Designing a minibinder against YncA

The target is the N-acyltransferase YncA from Bacillaceae.

Target sequence: MLNVRIANPKDAEKIVAIKKDIVMTNDVLLRLPEDKQETADEYQQKMQKKQDNGGLTLIVERTDEVIGFLSFSRPSYKRLYHTGSFGISVKPEHSNLGAGTKLLSYLIRWAKEQGELEKINLDVFSNNKPAIHLYQKLGFKEEGKQVNQIKLKDGSYADIIFMSLSL

Starting binder sequence: SEYEEELEELLRSLDRFAELASDNPGARQPYQTYRHLVARFAEAIENGGSDFFDDDDFGDLEFLRERVARAAERILEKVRERR

Computed backbone of the complex, before any changes:
Amino acid sequence: MLNVRIANPKDAEKIVAIKKDIVMTNDVLLRLPEDKQETADEYQQKMQKKQDNGGLTLIVERTDEVIGFLSFSRPSYKRLYHTGSFGISVKPEHSNLGAGTKLLSYLIRWAKEQGELEKINLDVFSNNKPAIHLYQKLGFKEEGKQVNQIKLKDGSYADIIFMSLSL
Amino acid sequence: SEYEEELEELLRSLDRFAELASDNPGARQPYQTYRHLVARFAEAIENGGSDFFDDDDFGDLEFLRERVARAAERILEKVRERR
């Protein structure tokens, strides 16, 4: 039913389309609809750079339709290379199928196989309760936050929470 | 490359801020925030330094720069509070 695989260059167009759709319909993201949108070619180049530096881009498919993706990147500096961070997005209409869990479980298994990775990091808005619950269930722990860092569309504020998983 | 020079300064400040946090327990949490953001800044530089958001929204270099600066200010505030 759901299939997770490593993205190929042609998936960039579908990933960008998902990102655009989510920005138009979601208030748990930093970007606004009026912000400049990334092109498929620009995204493809970023995917390649991440992969060249030991990162990973995953997609999740349902019956050959790409419904979500995960991007994992690592810093190139030796003092930081034991770590990496990810971002994850699933189409809202498909959010109750466990796609986020499958993507993140794939990443965790893959990261353990790399041998030198010791820590996976993420940032999440405090109002994104479903994502926080998912991360907690997979063993991520809060390590800190920046309070009232983002002003939401309705004028209220959210914190940016940092969570990590030790491998 | 301007970002690379800035990152090297941030990396040097890691040691200074670690020492301040060791001496001041109230600065420990903002120091952990600073460390996290420096790592995210380093990751973002490798993605070409684009002004566009990364896949997770948190990899934008200018946004990261602002967050790093705020975390550093928070460390110094906690040191001054002496509590």

Every structure and binding outcome here is predicted, and none has been measured.

Variant 1. Problem: What happens with L11Q in the binder's first helix and H36A in its second? Solution: The variant ranks far lower than the starting baseline. L11 lay against target Y77, while H36 touched target N121 and F162 and hydrogen-bonded to D123. The variant cannot be reliably placed on the target, and either loss could be responsible.

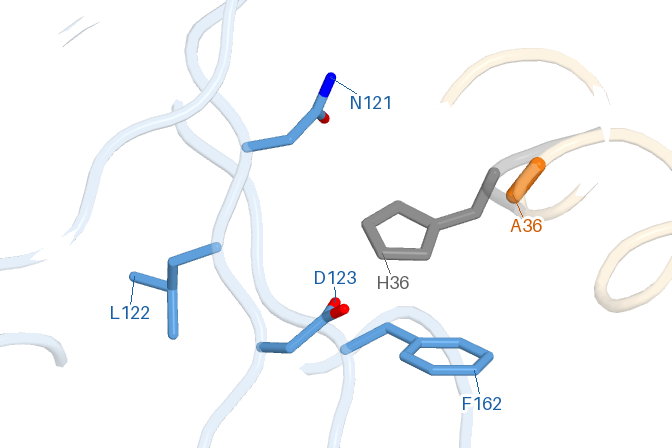
H36A is shown with the old side chain gray, the new one orange, and target N121, D123 and F162 blue. Only one of the repeated predictions is pictured each time, with dashes for its possible hydrogen bonds; the description keeps to bonds found in a majority of the models.

Variant 2. Problem: How do T33V and A39Q, both in helix 2, fare? Solution: They rank level with the baseline and are dropped. Valine keeps threonine's contact with target Q146 but trades F162 for G144. Glutamine, like alanine, touches target L80, and adds a hydrogen bond to N121 without net benefit.

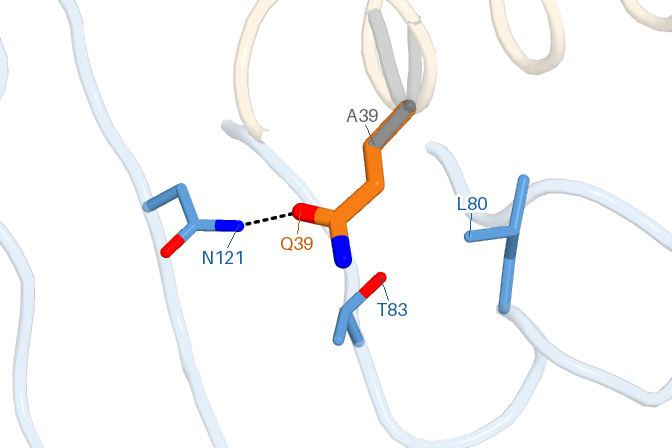
A39Q is shown with target L80, T83 and N121.

Variant 3. Problem: What does R67Q do in helix 3? Solution: It ranks lower, so arginine stays. Glutamine preserves hydrogen bonding to target Q146 and adds Q149, but loses the salt bridge to target D123 and contact with I160. Arginine's reach or charge may suit this position better.

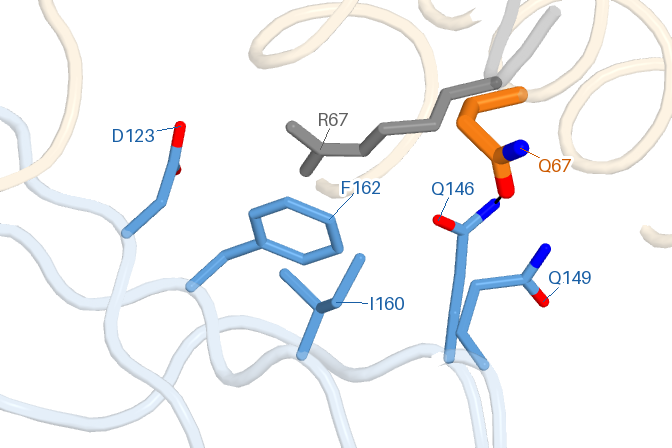
R67Q appears with target D123, Q146, Q149 and I160.

Variant 4. Problem: What follows from E43L and N47Y, late in helix 2? Solution: The pair ranks higher and becomes the baseline. Leucine gives up glutamate's hydrogen bonds to target S73 and S85 but still rests against S73, R74 and P75. Where asparagine touched only target K50, tyrosine also meets K46, K49 and S73, and hydrogen-bonds to N53 and the R74 backbone. A ring with a polar tip plausibly suits these lysine stems and polar groups, although neither change is tested alone.

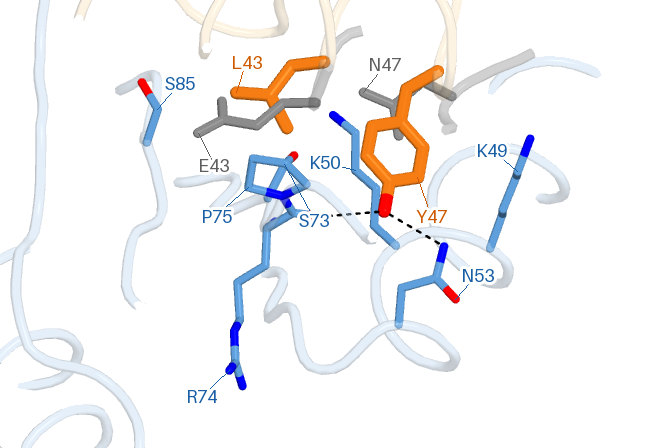
E43L and N47Y appear with target K49, K50, N53, S73, R74 and P75.

Variant 5. Problem: How does D54F in the binder's loop compare? Solution: The ranking holds steady, and aspartate stays. Neither side chain makes lasting target contact in this background, which may explain why such different chemistry matters so little.

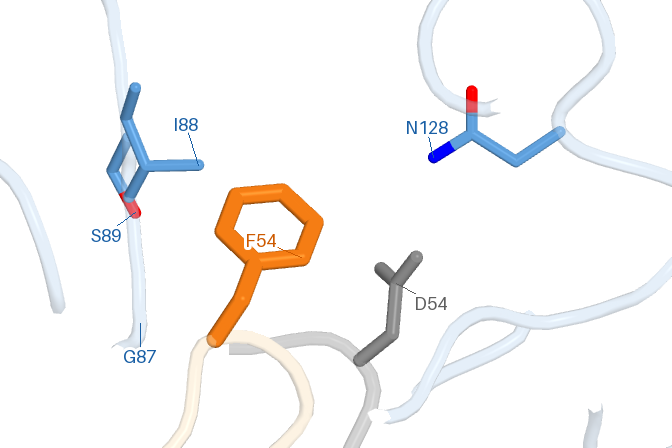
D54F is shown with target G87, I88 and S89, the old binder overlaid on the new pose.

Variant 6. Problem: What about F52M in the same loop? Solution: It ties with the baseline and is set aside. Neither the aromatic ring nor the flexible methionine engages the target consistently.

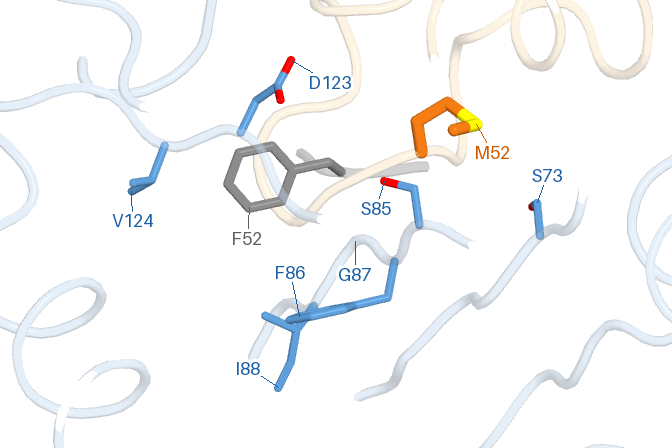
F52M appears with target S85, F86, G87 and D123.

Variant 7. Problem: What comes of E46K in helix 2 with R70F in helix 3? Solution: Together they rank far lower and are discarded. Lysine loses glutamate's hydrogen bonds to target S76 and its contacts with P75 and Y77. Phenylalanine forfeits arginine's hydrogen bond to target Q149 and only grazes Q146. Either change could contribute.

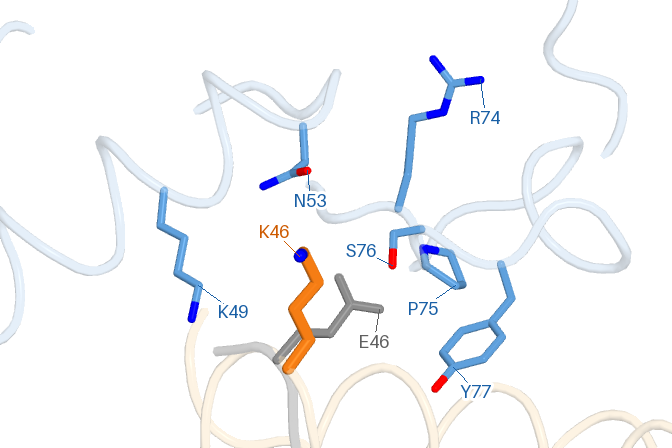
E46K is shown with target N53, P75, S76 and Y77.

Variant 8. Problem: How does Q29E, early in helix 2, fare? Solution: It ranks higher and is carried forward. Glutamine only brushed target E143 and G144, whereas glutamate settles against G144 despite the nearby negative E142. Binder Q32 gains contact with target E143, and binder T33 hydrogen-bonds to the target K145 backbone. Closer seating of this helix may outweigh the loss of binder R67's salt bridge to target D123.

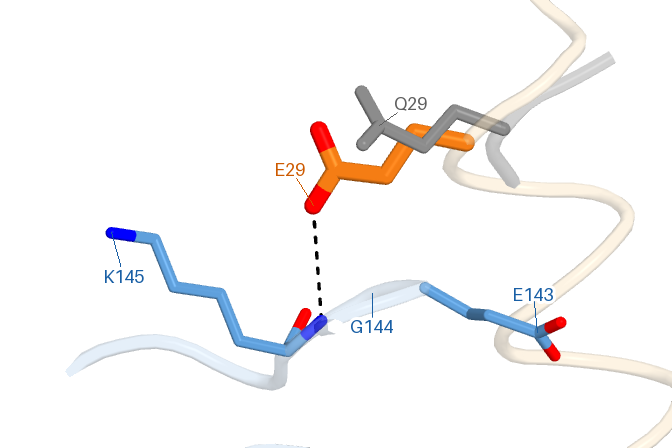
Q29E appears with target E143, G144 and K145.

Variant 9. Problem: What does R40H do in the middle of helix 2? Solution: The rank is about the same, so arginine remains. The shorter histidine loses the salt bridge to target D123 and scarcely reaches it, suggesting that this charge pair is dispensable.

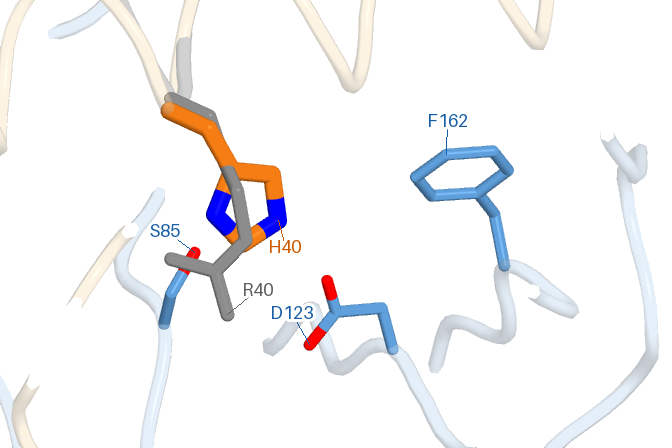
R40H is shown with target S85, D123 and F162.

Variant 10. Problem: Where does L7G in helix 1 leave the design? Solution: It ranks far lower, and leucine is retained. Leucine leaned on target Y77, which glycine has no side chain to cover. The contacts recently gained by binder E29, Q32 and T33 also disappear. Lost hydrophobic packing and a less stable helix are both plausible causes.

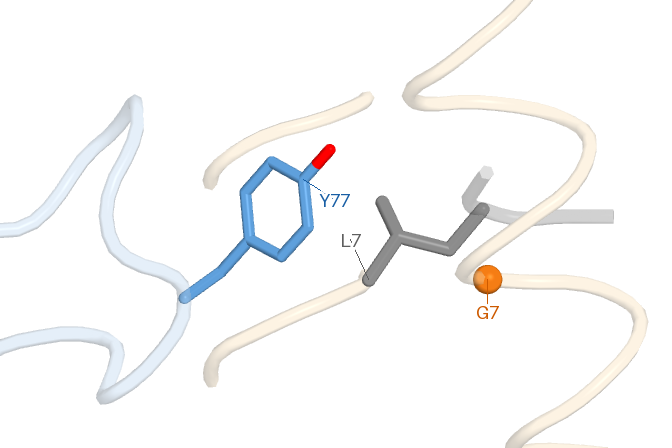
L7G appears with target Y77.

Variant 11. Problem: What is the effect of E46R in helix 2? Solution: This variant ranks lower and is dropped. Arginine hydrogen-bonds to target N53 and S76, but loses glutamate's bond to the S76 backbone and its packing against P75 and Y77. Lysine lost these too, suggesting that glutamate fits this target loop better than a long positive side chain.

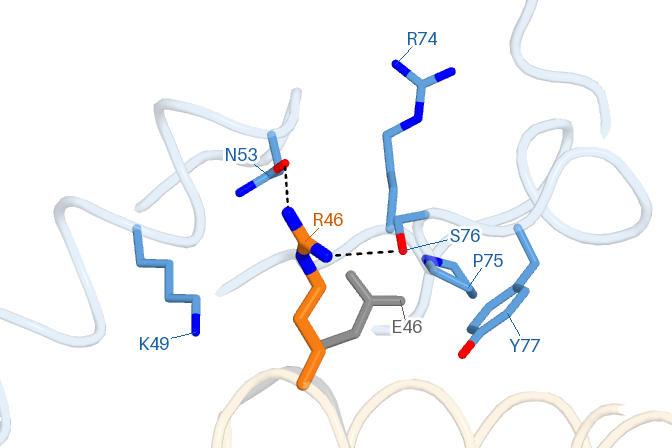
E46R is shown with target N53, P75, S76 and Y77.

Variant 12. Problem: How does T33V in helix 2 do alone? Solution: It ranks higher and joins the baseline. Valine gives up threonine's hydrogen bond to the target K145 backbone, but packs against G144 and K145 as well as Q146 and F162. This patch seems to favor a small nonpolar group. Context may matter, since in variant 2, alongside A39Q on an earlier baseline, valine missed target F162.

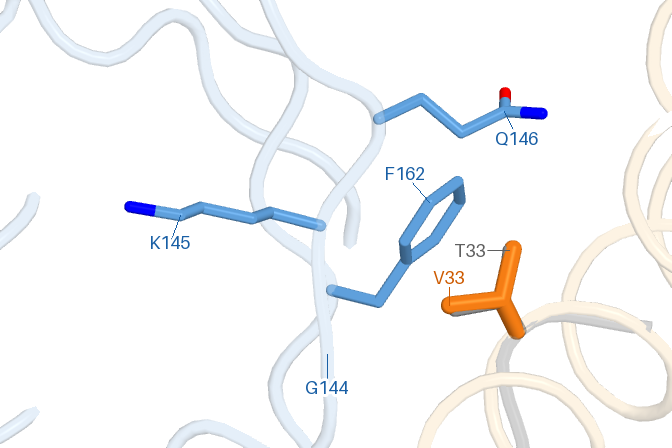
T33V appears with target G144, K145, Q146 and F162.

Variant 13. Problem: What happens with F52Y in the loop and L61P in helix 3? Solution: The ranking hardly moves, and neither is kept. Tyrosine exchanges phenylalanine's current contact with target L30 for P33 and K36. Binder position 61 has no persistent target contact before or after.

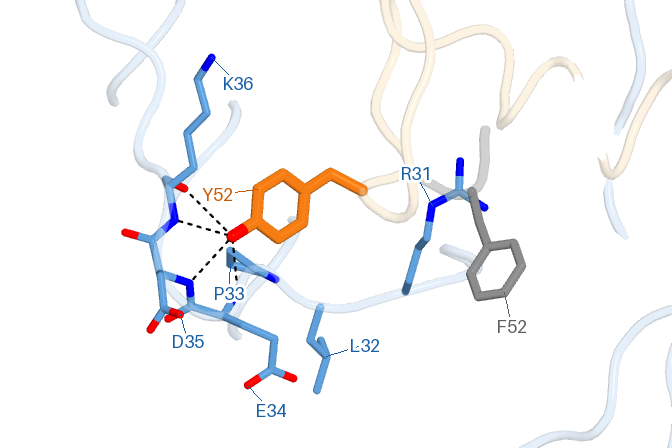
F52Y is shown with target P33 and K36, the old binder overlaid on the new pose.

Variant 14. Problem: What if F52Y is paired with A39Q in helix 2? Solution: The variant ranks alongside the baseline, which stands. Alanine only skimmed target P75 and L80, while glutamine hydrogen-bonds to T83, N121 and the G84 backbone. Tyrosine loses the contact with target L30 and finds no steady replacement.

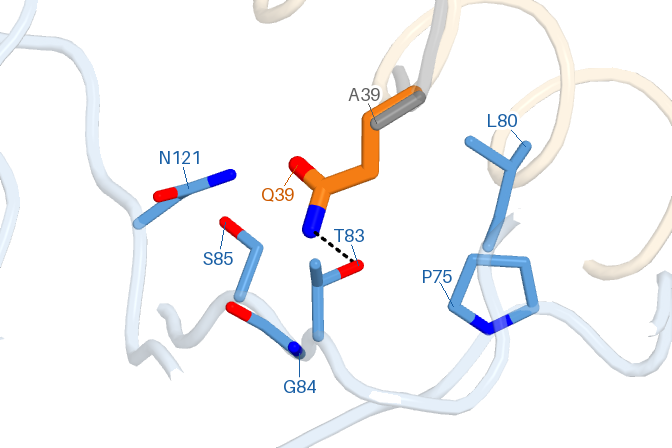
A39Q appears with target T83, G84 and N121.

Variant 15. Problem: How does D51P in the loop fare? Solution: Its rank is essentially unchanged, and aspartate stays. Proline removes a salt bridge to target R31 and makes no lasting contact itself, so that bridge appears to contribute little.

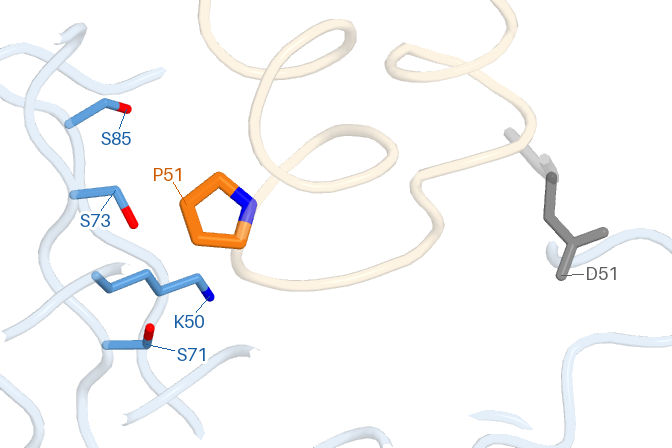
D51P is shown with target K50, S71 and S73, the old binder overlaid on the new pose.

Variant 16. Problem: What does A39Q in helix 2 do by itself? Solution: It ranks about even and is not adopted. Glutamine reaches beyond alanine to hydrogen-bond with target T83 and the G84 backbone, while binder R40 stops packing against target D123. The new bonds may merely repay the cost of taking polar groups out of water.

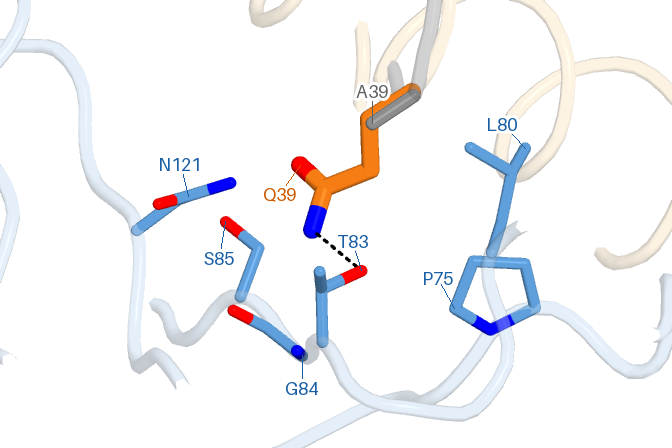
A39Q is shown with target L80, T83, G84 and N121.

Variant 17. Problem: What results from Q32G and R35F in helix 2? Solution: They rank much like the baseline and are left out. Glycine loses glutamine's contact with target E143. Phenylalanine removes arginine's salt bridge to that residue and its closeness to the positive target K119, resting on L80 and T83 instead. The binder shifts, and gains and losses may cancel.

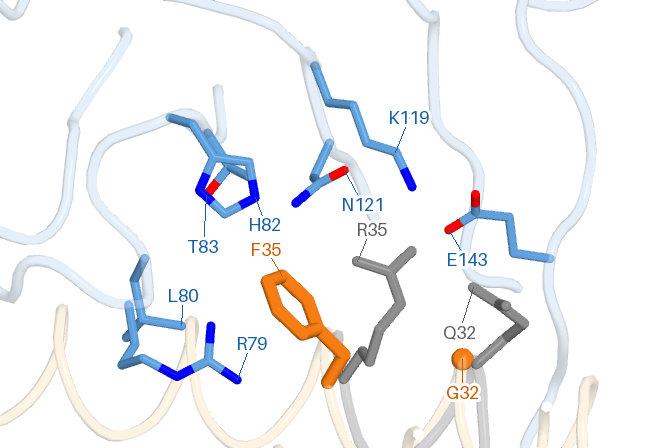
Q32G and R35F appear with target L80, T83, K119 and E143.

The best design is variant 12, which carries Q29E, T33V, E43L and N47Y. It ranks far higher than the start, and its interface is predicted with confidence.

Final binder sequence: SEYEEELEELLRSLDRFAELASDNPGAREPYQVYRHLVARFALAIEYGGSDFFDDDDFGDLEFLRERVARAAERILEKVRERR

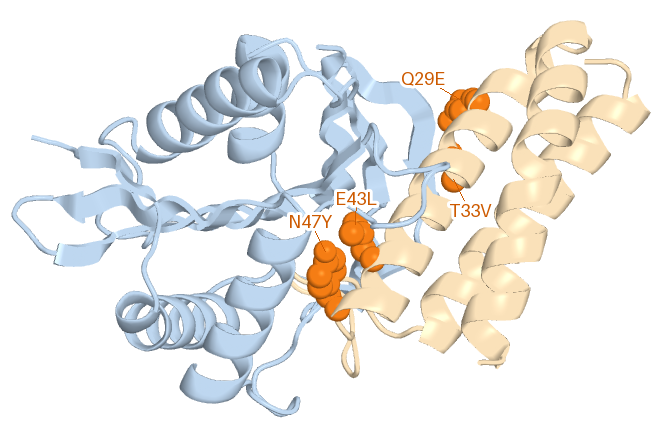
The final complex shows the target in pale blue and the binder in pale orange, with side chains that differ from the start as orange spheres.

The predictions favor a binder whose second helix fits closely at both ends. At one end, they prefer glutamate at 29 and valine at 33, against the target patch formed by G144, K145, Q146 and F162. At the other, they favor leucine at 43 paired with tyrosine at 47, covering target S73 to P75, K49 and K50, with glutamate at 46 hydrogen-bonding to target S76. They also favor keeping binder L7 on target Y77 and binder R67 by target Q146. Binder L11 and H36 appear worth preserving, though they are only tested together.

The changes to avoid are glycine at 7, a positive side chain at 46, glutamine at 67, and L11Q combined with H36A. Extra hydrogen bonds at binder position 39 and the loop changes tried at 51, 52 and 54 bring no predicted gain in binding.